Client: A histidine sits on one of the helices at my site, on an Hpt domain-containing protein from Pseudomonas aeruginosa. I have a helical minibinder of 74 residues to go against it.

The target sequence, possibly just one domain: ADESEILDIFLEEADDLLENLELALGRWDGGNGDAQPLDDLLRILHTLKGGARLAGQTELGNLAHDLEQHLTDAQQQGAPWPDSLLLDAQSGLEGLQRQVDLLRERLAEDDEAGERPEPAQALVQADDTGRAVASALAELTRLAPAAGAIMAAH

The starting binder: MSIYEYILDQLEQFVDEVPKSILANSESLDRVDDVFYTIFEHVKSNGEEDDPESKEISKAIYLLYVRFLRKALQ

The predicted pose of the binder on its target:
């Protein structure tokens, strides 16, 4: 039901992200001093990882994370980069595309079957939501202190 | 104001006002990711099955996160 709506939103975003990833990869020459394509790859992978994680797509998120980490290590080393790095990124893109295709196929099969995805059961604990949420909102304040007050502040 | 309205207001204010220094820093992005994930999962997990309000709030959180990610892409 509503998890399917989030997955639909994610898949639209993922299509755009993978196109941009392919374009950035095509611009990347592996060592001629322009770091912009590598920066672009990293930003796109971060976005795909984050969206996949919240959409419950753990395998896709892990693939995006692993490629992101590999390219982050290369960025820290600096240009020039070996040809194997470009091949690794190309293989990573193919793997990401394959996982998005599998997700799309699974959603199409679910729609045809009329099956309703089983929602995750809530773990009900008396004080869990308030404390975890308050802690998370406090983290935003530490990151950007201009933000507003935290609910349930001390 | 309900706790969910407060949460959405705080997240939206953060996304609207996030400085570029946060968007450009990998560690800061990871921390924001974890905040959104934590809040999203708790709202989703605490909603009753087929509760339309809980599902609408979860979707709103997800859309705010997408807005944040798009800012990080520029």
């Amino acid at each position: 039901a509503d998890e399917s709506e989030i997955l639909d939103i994610f898949l639209e975003e993922a299509d755009d992200l993978l196109e941009n990833l392919e374009l950035a990869l095509g611009r990347w020459d592996g060592g001629n001093g322009d770091a912009q394509p590598l920066d672009d790859l990293l930003r796109i992978l971060h976005t795909l990882k984050g969206g996949a994680r919240l959409a419950g797509q753990t395998e896709l998120g892990n693939l995006a994370h692993d490629l992101e980490q590999h390219l982050t290590d290369a960025q820290q080393q600096g240009a020039p980069w070996p040809d194997s790095l470009l091949l690794d990124a190309q293989s990573g893109l193919e793997g990401l595309q394959r996982q998005v295709d599998l997700l799309r196929e699974r959603l199409a099969e679910d729609d045809e079957a009329g099956e309703r995805p089983e929602p995750a059961q809530a773990l009900v604990q008396a004080d869990d939501t308030g404390r975890a949420v308050a802690s998370a909102l406090a983290e935003l304040t530490r990151l950007a202190p201009a933000a507003g007050a935290i609910m349930a502040a001390h | 104001m309900s706790i969910y309205e407060y949460i959405l207001d705080q997240l939206e204010q953060f996304v609207d006002e996030v400085p570029k220094s946060i968007l450009a820093n990998s560690e800061s992005l990871d921390r924001v990711d974890d905040v959104f994930y934590t809040i999203f999962e708790h709202v989703k997990s605490n909603g009753e099955e087929d509760d339309p309000e809980s599902k609408e709030i979860s979707k709103a959180i997800y859309l705010l996160y997408v807005r944040f990610l798009r800012k990080a892409l520029q």

Consultant: That histidine is the target's His46. Every structure and outcome here is computed rather than measured, so a change in binding means a change in how a model rates the interface. Each variant is compared with the parent sequence, the best design up to that point.

Client: The binder's Leu29 rests against that histidine, and its Tyr65 against the target's Gly50 and Leu54. What about Leu29→Ala + Tyr65→Met?

Consultant: This is expected to be a far weaker binder. The model cannot place it reliably, so its contacts are unknown. Losing both a leucine's bulk and a flat ring may leave too little packing, though either could be responsible.

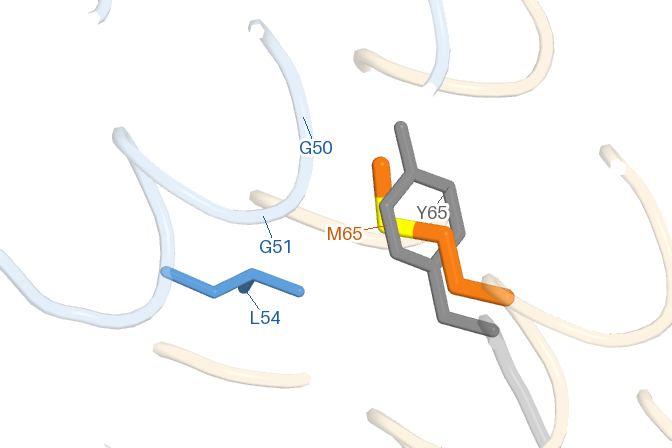
Tyr65→Met near the target's Gly50, Gly51 and Leu54, with the old side chain gray, the new one orange and target residues blue. Only one of the repeated predictions is pictured each time, with dashes for its possible hydrogen bonds; the description keeps to bonds found in a majority of the models.

Client: Asn46→Ala? This binder asparagine touches and hydrogen-bonds to the target's Thr129.

Consultant: It ranks about the same, and the parent sequence stays. Alanine makes no lasting contact, which suggests the hydrogen bond is dispensable.

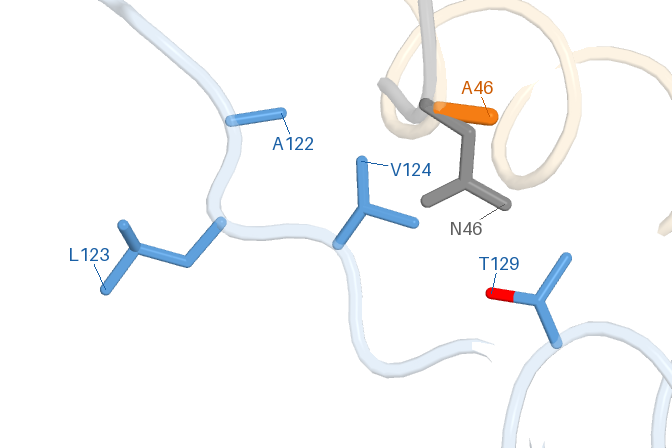
Asn46→Ala beside the target's Val124 and Thr129.

Client: Phe36→Leu + Leu63→Gln? The phenylalanine grazes the target's Leu54, and the leucine lies against its Ile9.

Consultant: The pair is predicted to weaken binding greatly, leaving no trustworthy placement. A polar amide may suit Ile9 poorly, or the binder may need the ring for its own packing.

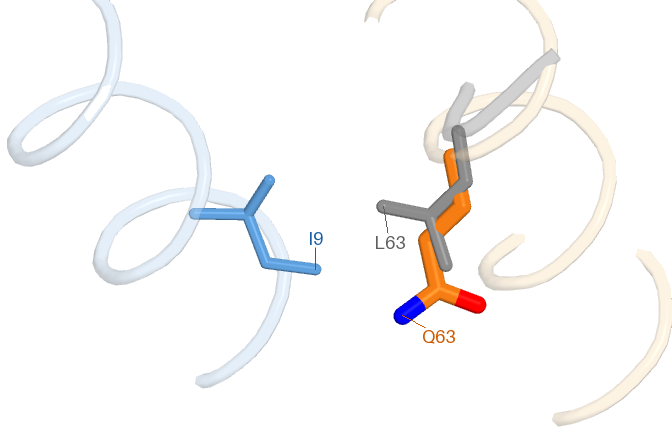
Leu63→Gln next to the target's Ile9.

Client: What of Gln13→Asp + Tyr65→Glu? Gln13 skims the target's Ala147 and Gly148, while Tyr65 covers its Gly50 and Leu54.

Consultant: The modelled interface deteriorates sharply. Asp13 just reaches the target's Ile150, Glu65 keeps only Leu54, and the binder's Tyr62 loses its hydrogen bond to the target's Gly51 backbone. Glycines expose a flat patch of helix, which a carboxylate probably covers less well than a ring, but the aspartate may also contribute.

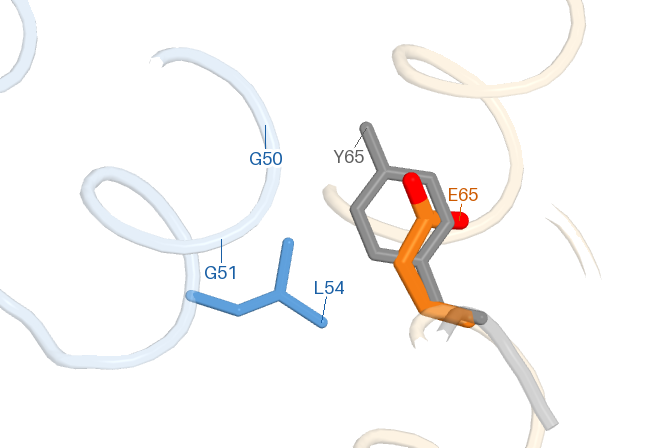
Tyr65→Glu by the target's Gly50, Gly51 and Leu54.

Client: Pro19→Tyr + Leu29→Met? The proline, in a binder loop, meets the target's Ala144, and the leucine meets its His46.

Consultant: It ranks far worse. Tyr19 finds no stable partner, Met29 only brushes His46, and the binder's Ile22 leaves the target's Leu143. Both a rigid proline and a branched leucine give way to more mobile side chains, perhaps loosening the fit.

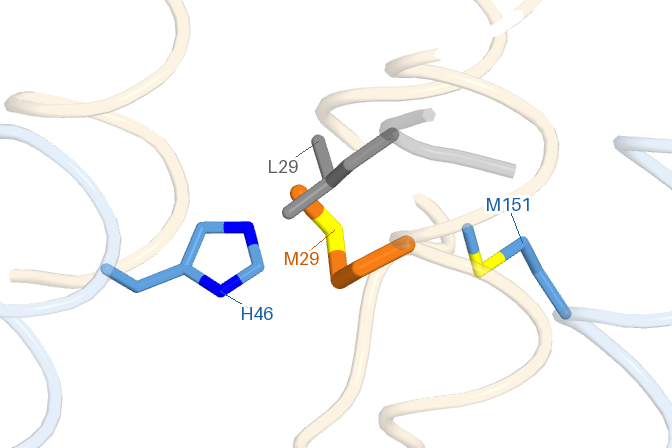
Leu29→Met with the target's His46 and Met151.

Client: Asp30 sits at the edge of the target's His46 and Lys49, and Leu63 on its Ile9. How does Asp30→Tyr + Leu63→Ser fare?

Consultant: That is expected to hurt badly. Tyr30 does settle against His46, but Ser63 hardly reaches Ile9. Both variants with a polar residue at 63 fare poorly, hinting that it should be hydrophobic, although neither isolates it.

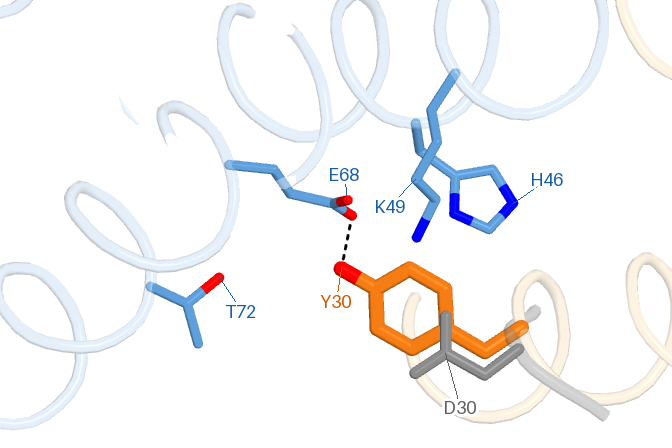
Asp30→Tyr among the target's His46, Lys49, Glu68 and Thr72.

Client: Ile39→Thr + Ser45→Lys? The isoleucine contacts the target's Ala136 and Leu137, and the serine grazes its Leu123.

Consultant: This is expected to be a weaker binder. Lys45 reaches the target's Gln121 and Val124, while Thr39 only skims its Val133 and Ala136. A hydroxyl facing that nonpolar surface could be the cost, as could the added charge.

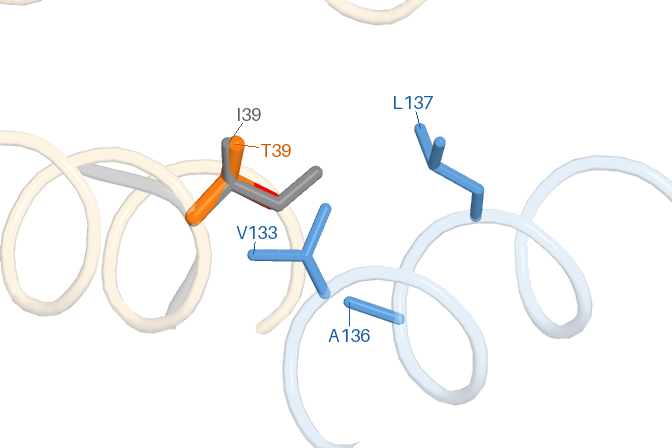
Ile39→Thr facing the target's Val133, Ala136 and Leu137.

Client: And Pro19→Gln alone, at the contact with the target's Ala144?

Consultant: The modelled interface deteriorates. Like tyrosine, glutamine holds no steady contact, and the binder's Tyr6 and Ile39 come off the target's Leu137. Proline restricts the backbone, so it may hold the loop in a shape that positions the neighbouring helices.

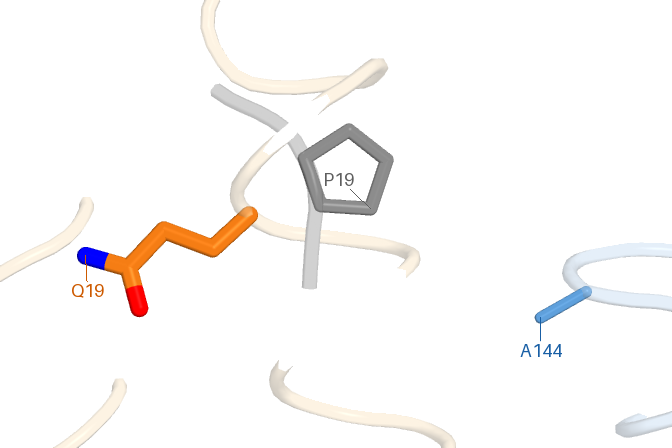
Pro19→Gln near the target's Ala144.

Client: Glu49→Met? That binder loop residue only brushes the target's Pro119.

Consultant: Predicted binding is essentially unchanged, so the parent sequence stands. Methionine finds no regular partner, and the position seems peripheral.

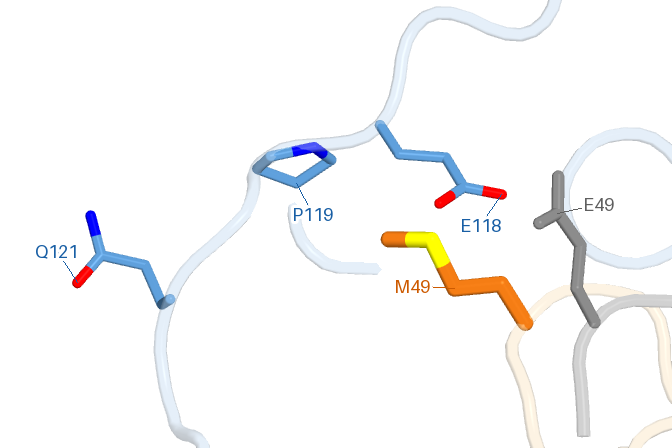
Glu49→Met near the target's Glu118, Pro119 and Gln121.

Client: Val35→His + Leu73→Tyr? The valine nestles among the target's Ala136, Glu139 and Leu140, and the leucine among its Arg43, Ile44 and Thr47.

Consultant: It ranks worse. His35 keeps the same neighbours. Tyr73 trades Thr47 for the target's Asn20, with a hydrogen bond, while the binder's Tyr62 loses its bond to the target's Gly51. Either larger, more polar ring might crowd a spot suited to an aliphatic side chain.

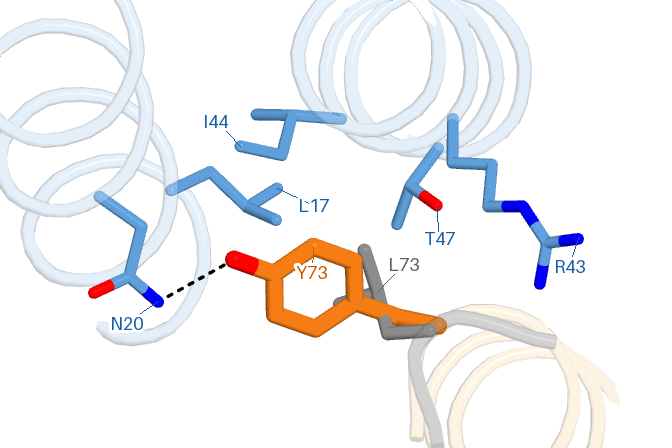
Leu73→Tyr among the target's Asn20, Arg43, Ile44 and Thr47.

Client: Ile7→Tyr + Ser45→Val? Ile7 leans on the target's Val133, and Ser45 lightly touches its Leu123.

Consultant: The ranking holds about level, and neither is kept. Val45 meets the target's Val124. Tyr7 spans its Val133 and Leu137, but the binder's Tyr6 loses Leu137, so one contact may simply replace another.

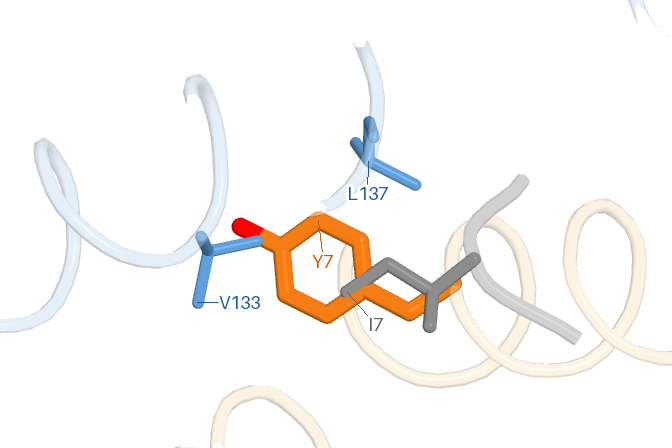
Ile7→Tyr against the target's Val133 and Leu137.

Client: What about Tyr65→Trp by itself, over the target's Gly50 and Leu54?

Consultant: It is predicted to weaken binding severely, with no dependable arrangement of the complex. This isolates position 65, and being aromatic is evidently not enough. Together with the methionine and glutamate variants, it suggests a close fit to tyrosine's size and shape.

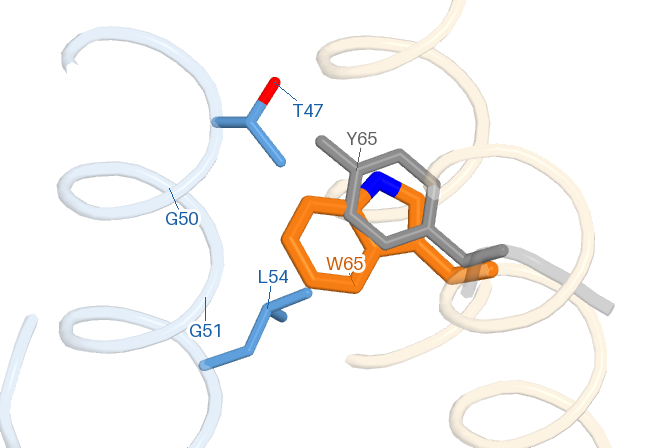
Tyr65→Trp by the target's Thr47, Gly50, Gly51 and Leu54.

Client: Ala72→Ile? The alanine only just reaches the target's Arg43.

Consultant: This is expected to help, and it becomes the parent sequence. Isoleucine lies properly against Arg43. Arginine has a hydrocarbon stem beneath its charged tip, and a larger nonpolar neighbour probably buries more of it.

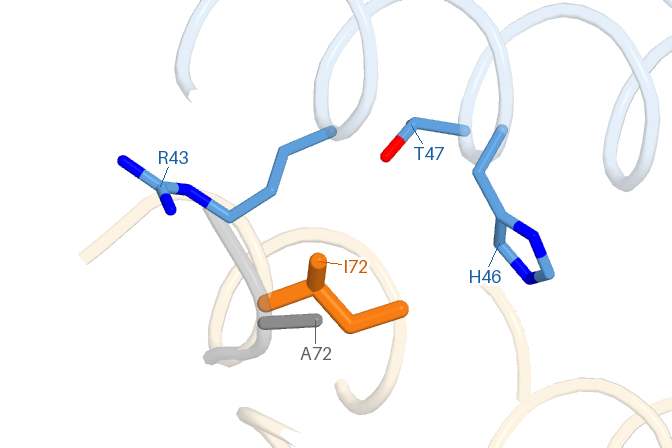
Ala72→Ile beside the target's Arg43, His46 and Thr47.

Client: Gln13→Ala + Ser26→Lys? In this parent, Gln13 touches the target's Ile150, and Ser26 has no consistent partner.

Consultant: The modelled interface improves, and both substitutions carry forward. Ala13 meets the target's Met151. Lys26 forms a salt bridge with the target's Glu68, despite lying near its positive Lys49. The new charge pair may be responsible, or alanine's preference for helices and nonpolar neighbours.

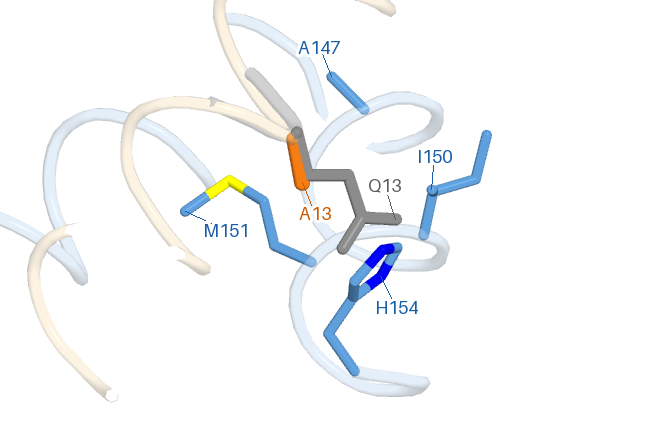
Gln13→Ala near the target's Ala147, Ile150 and Met151.

Client: Gln10→Arg + Leu69→Ser? Gln10 contacts the target's Leu137 and Met151, hydrogen-bonding to the latter's backbone, and Leu69 rests on its Thr47.

Consultant: This is expected to be a stronger binder, and it takes over as the parent sequence. Arg10 lies along Leu137 and hydrogen-bonds to its backbone and to the target's Thr141, while Ser69 retains Thr47. Arginine's reach and hydrogen-bond donors offer a plausible explanation, though the serine's share is unknown.

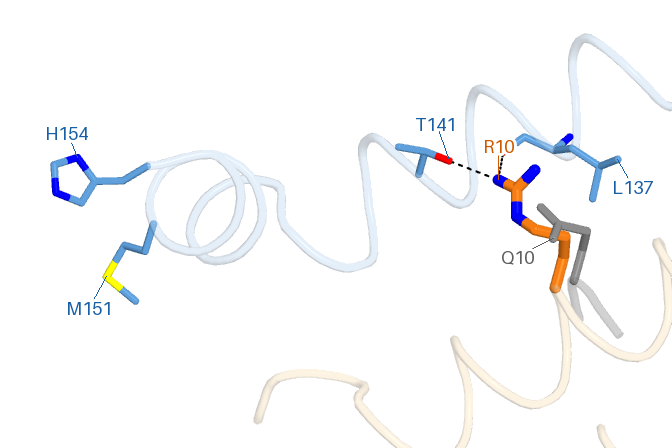
Gln10→Arg with the target's Leu137, Thr141 and Met151.

Client: Then Arg10→His, where the arginine bonds to the target's Leu137 backbone and Thr141?

Consultant: It ranks about the same, so arginine stays. Histidine loses the backbone bond but keeps Thr141 and contacts the target's Leu137, Leu140 and Met151. Extra packing may compensate, and arginine itself appears not to be essential.

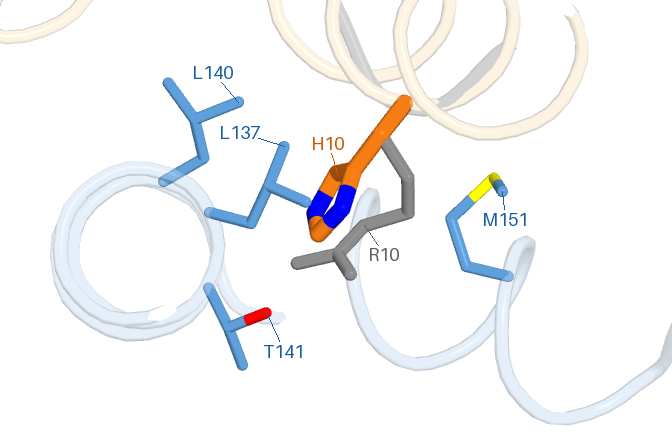
Arg10→His among the target's Leu137, Leu140, Thr141 and Met151.

Client: Val35→Ala, amid the target's Ala136, Glu139 and Leu140?

Consultant: It is expected neither to help nor to hurt much, and valine remains. Alanine gives up Glu139 but retains the nonpolar neighbours. A small side chain seems sufficient, whereas the histidine variant leaves larger ones in doubt.

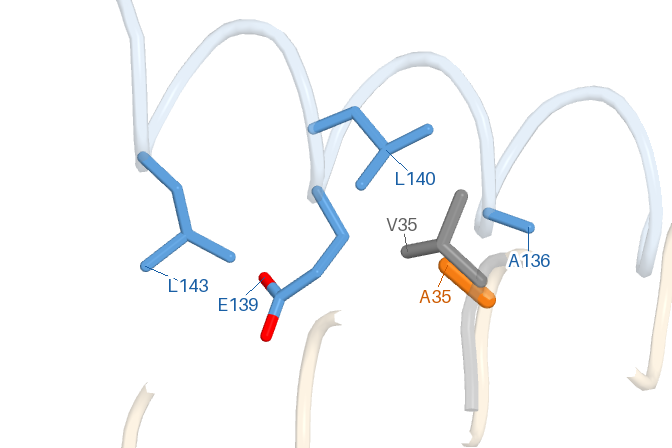
Val35→Ala facing the target's Ala136, Glu139 and Leu140.

Client: Arg31→Tyr? The arginine forms a salt bridge with the target's Glu139, touches its Leu143 and sits near its like-charged Arg142.

Consultant: The modelled interface is about as good as before, and the parent sequence is retained. Tyrosine hydrogen-bonds to Glu139 and keeps Leu143. Losing the salt bridge may be offset by removing the repulsion from Arg142.

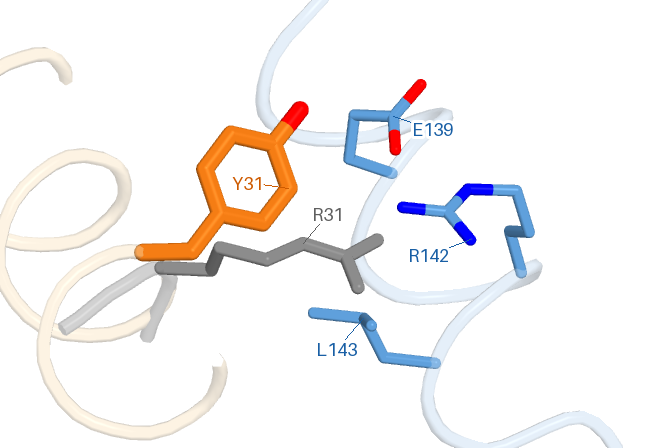
Arg31→Tyr by the target's Glu139, Arg142 and Leu143.

Client: Ile39→Val + Ser45→Ala? Ile39 sits on the target's Ala136 and Leu137, while Ser45 now has no regular contact.

Consultant: Little change in binding is predicted, and neither is adopted. Val39 only grazes the target's Val133, Ala136 and Leu137, and Ala45 its Gln121 and Val124. Valine and threonine are similar in size, so the earlier setback more likely reflects threonine's polarity or the accompanying lysine than lost bulk.

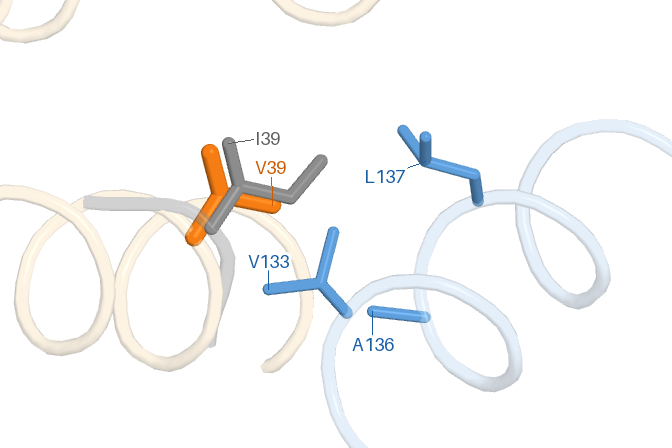
Ile39→Val facing the target's Val133, Ala136 and Leu137.

Client: Which design comes out best overall?

Consultant: The one carrying Gln10→Arg + Gln13→Ala + Ser26→Lys + Leu69→Ser + Ala72→Ile. It ranks far better than the start, with a confidently predicted interface.

Its sequence: MSIYEYILDRLEAFVDEVPKSILANKESLDRVDDVFYTIFEHVKSNGEEDDPESKEISKAIYLLYVRFSRKILQ

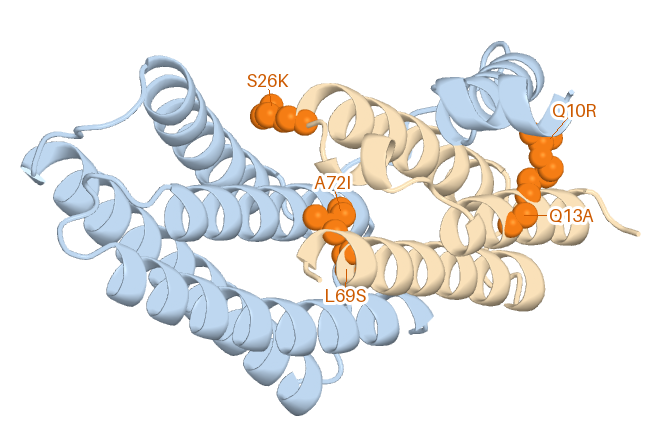
The final complex, with the target pale blue, the binder pale orange and side chains that differ from the start as orange spheres.

Client: So what does this target want from a binder?

Consultant: The predictions favor broad nonpolar coverage with polar contacts at the edges. Over the target's Gly50, Gly51 and Leu54, they favor tyrosine at binder position 65, flanked by Tyr62. They also favor proline at 19 by the target's Ala144 and isoleucine at 72 against its Arg43. Single substitutions support the choices at 19, 65 and 72. Paired ones point less firmly to leucines at 29, 63 and 73, against the target's His46, Ile9 and Ile44 respectively.

Along the target's Ala136, Leu137 and Leu140, modest nonpolar side chains suit binder positions 35 and 39. Position 10 takes arginine or histidine, bonding to the target's Thr141, and position 31 takes arginine or tyrosine, bonding to its Glu139. The binder's Ala13, Lys26 and Ser69 arrive in favorable pairs, without individual credit, and Lys26 still touches the target's Glu68 in the final model, though without the salt bridge. Binder positions 46 and 49 appear tolerant.

The predictions argue against replacing the binder's Tyr65 or Pro19 and, more tentatively, against polar side chains at 39 and 63 or bulky rings at 35 and 73.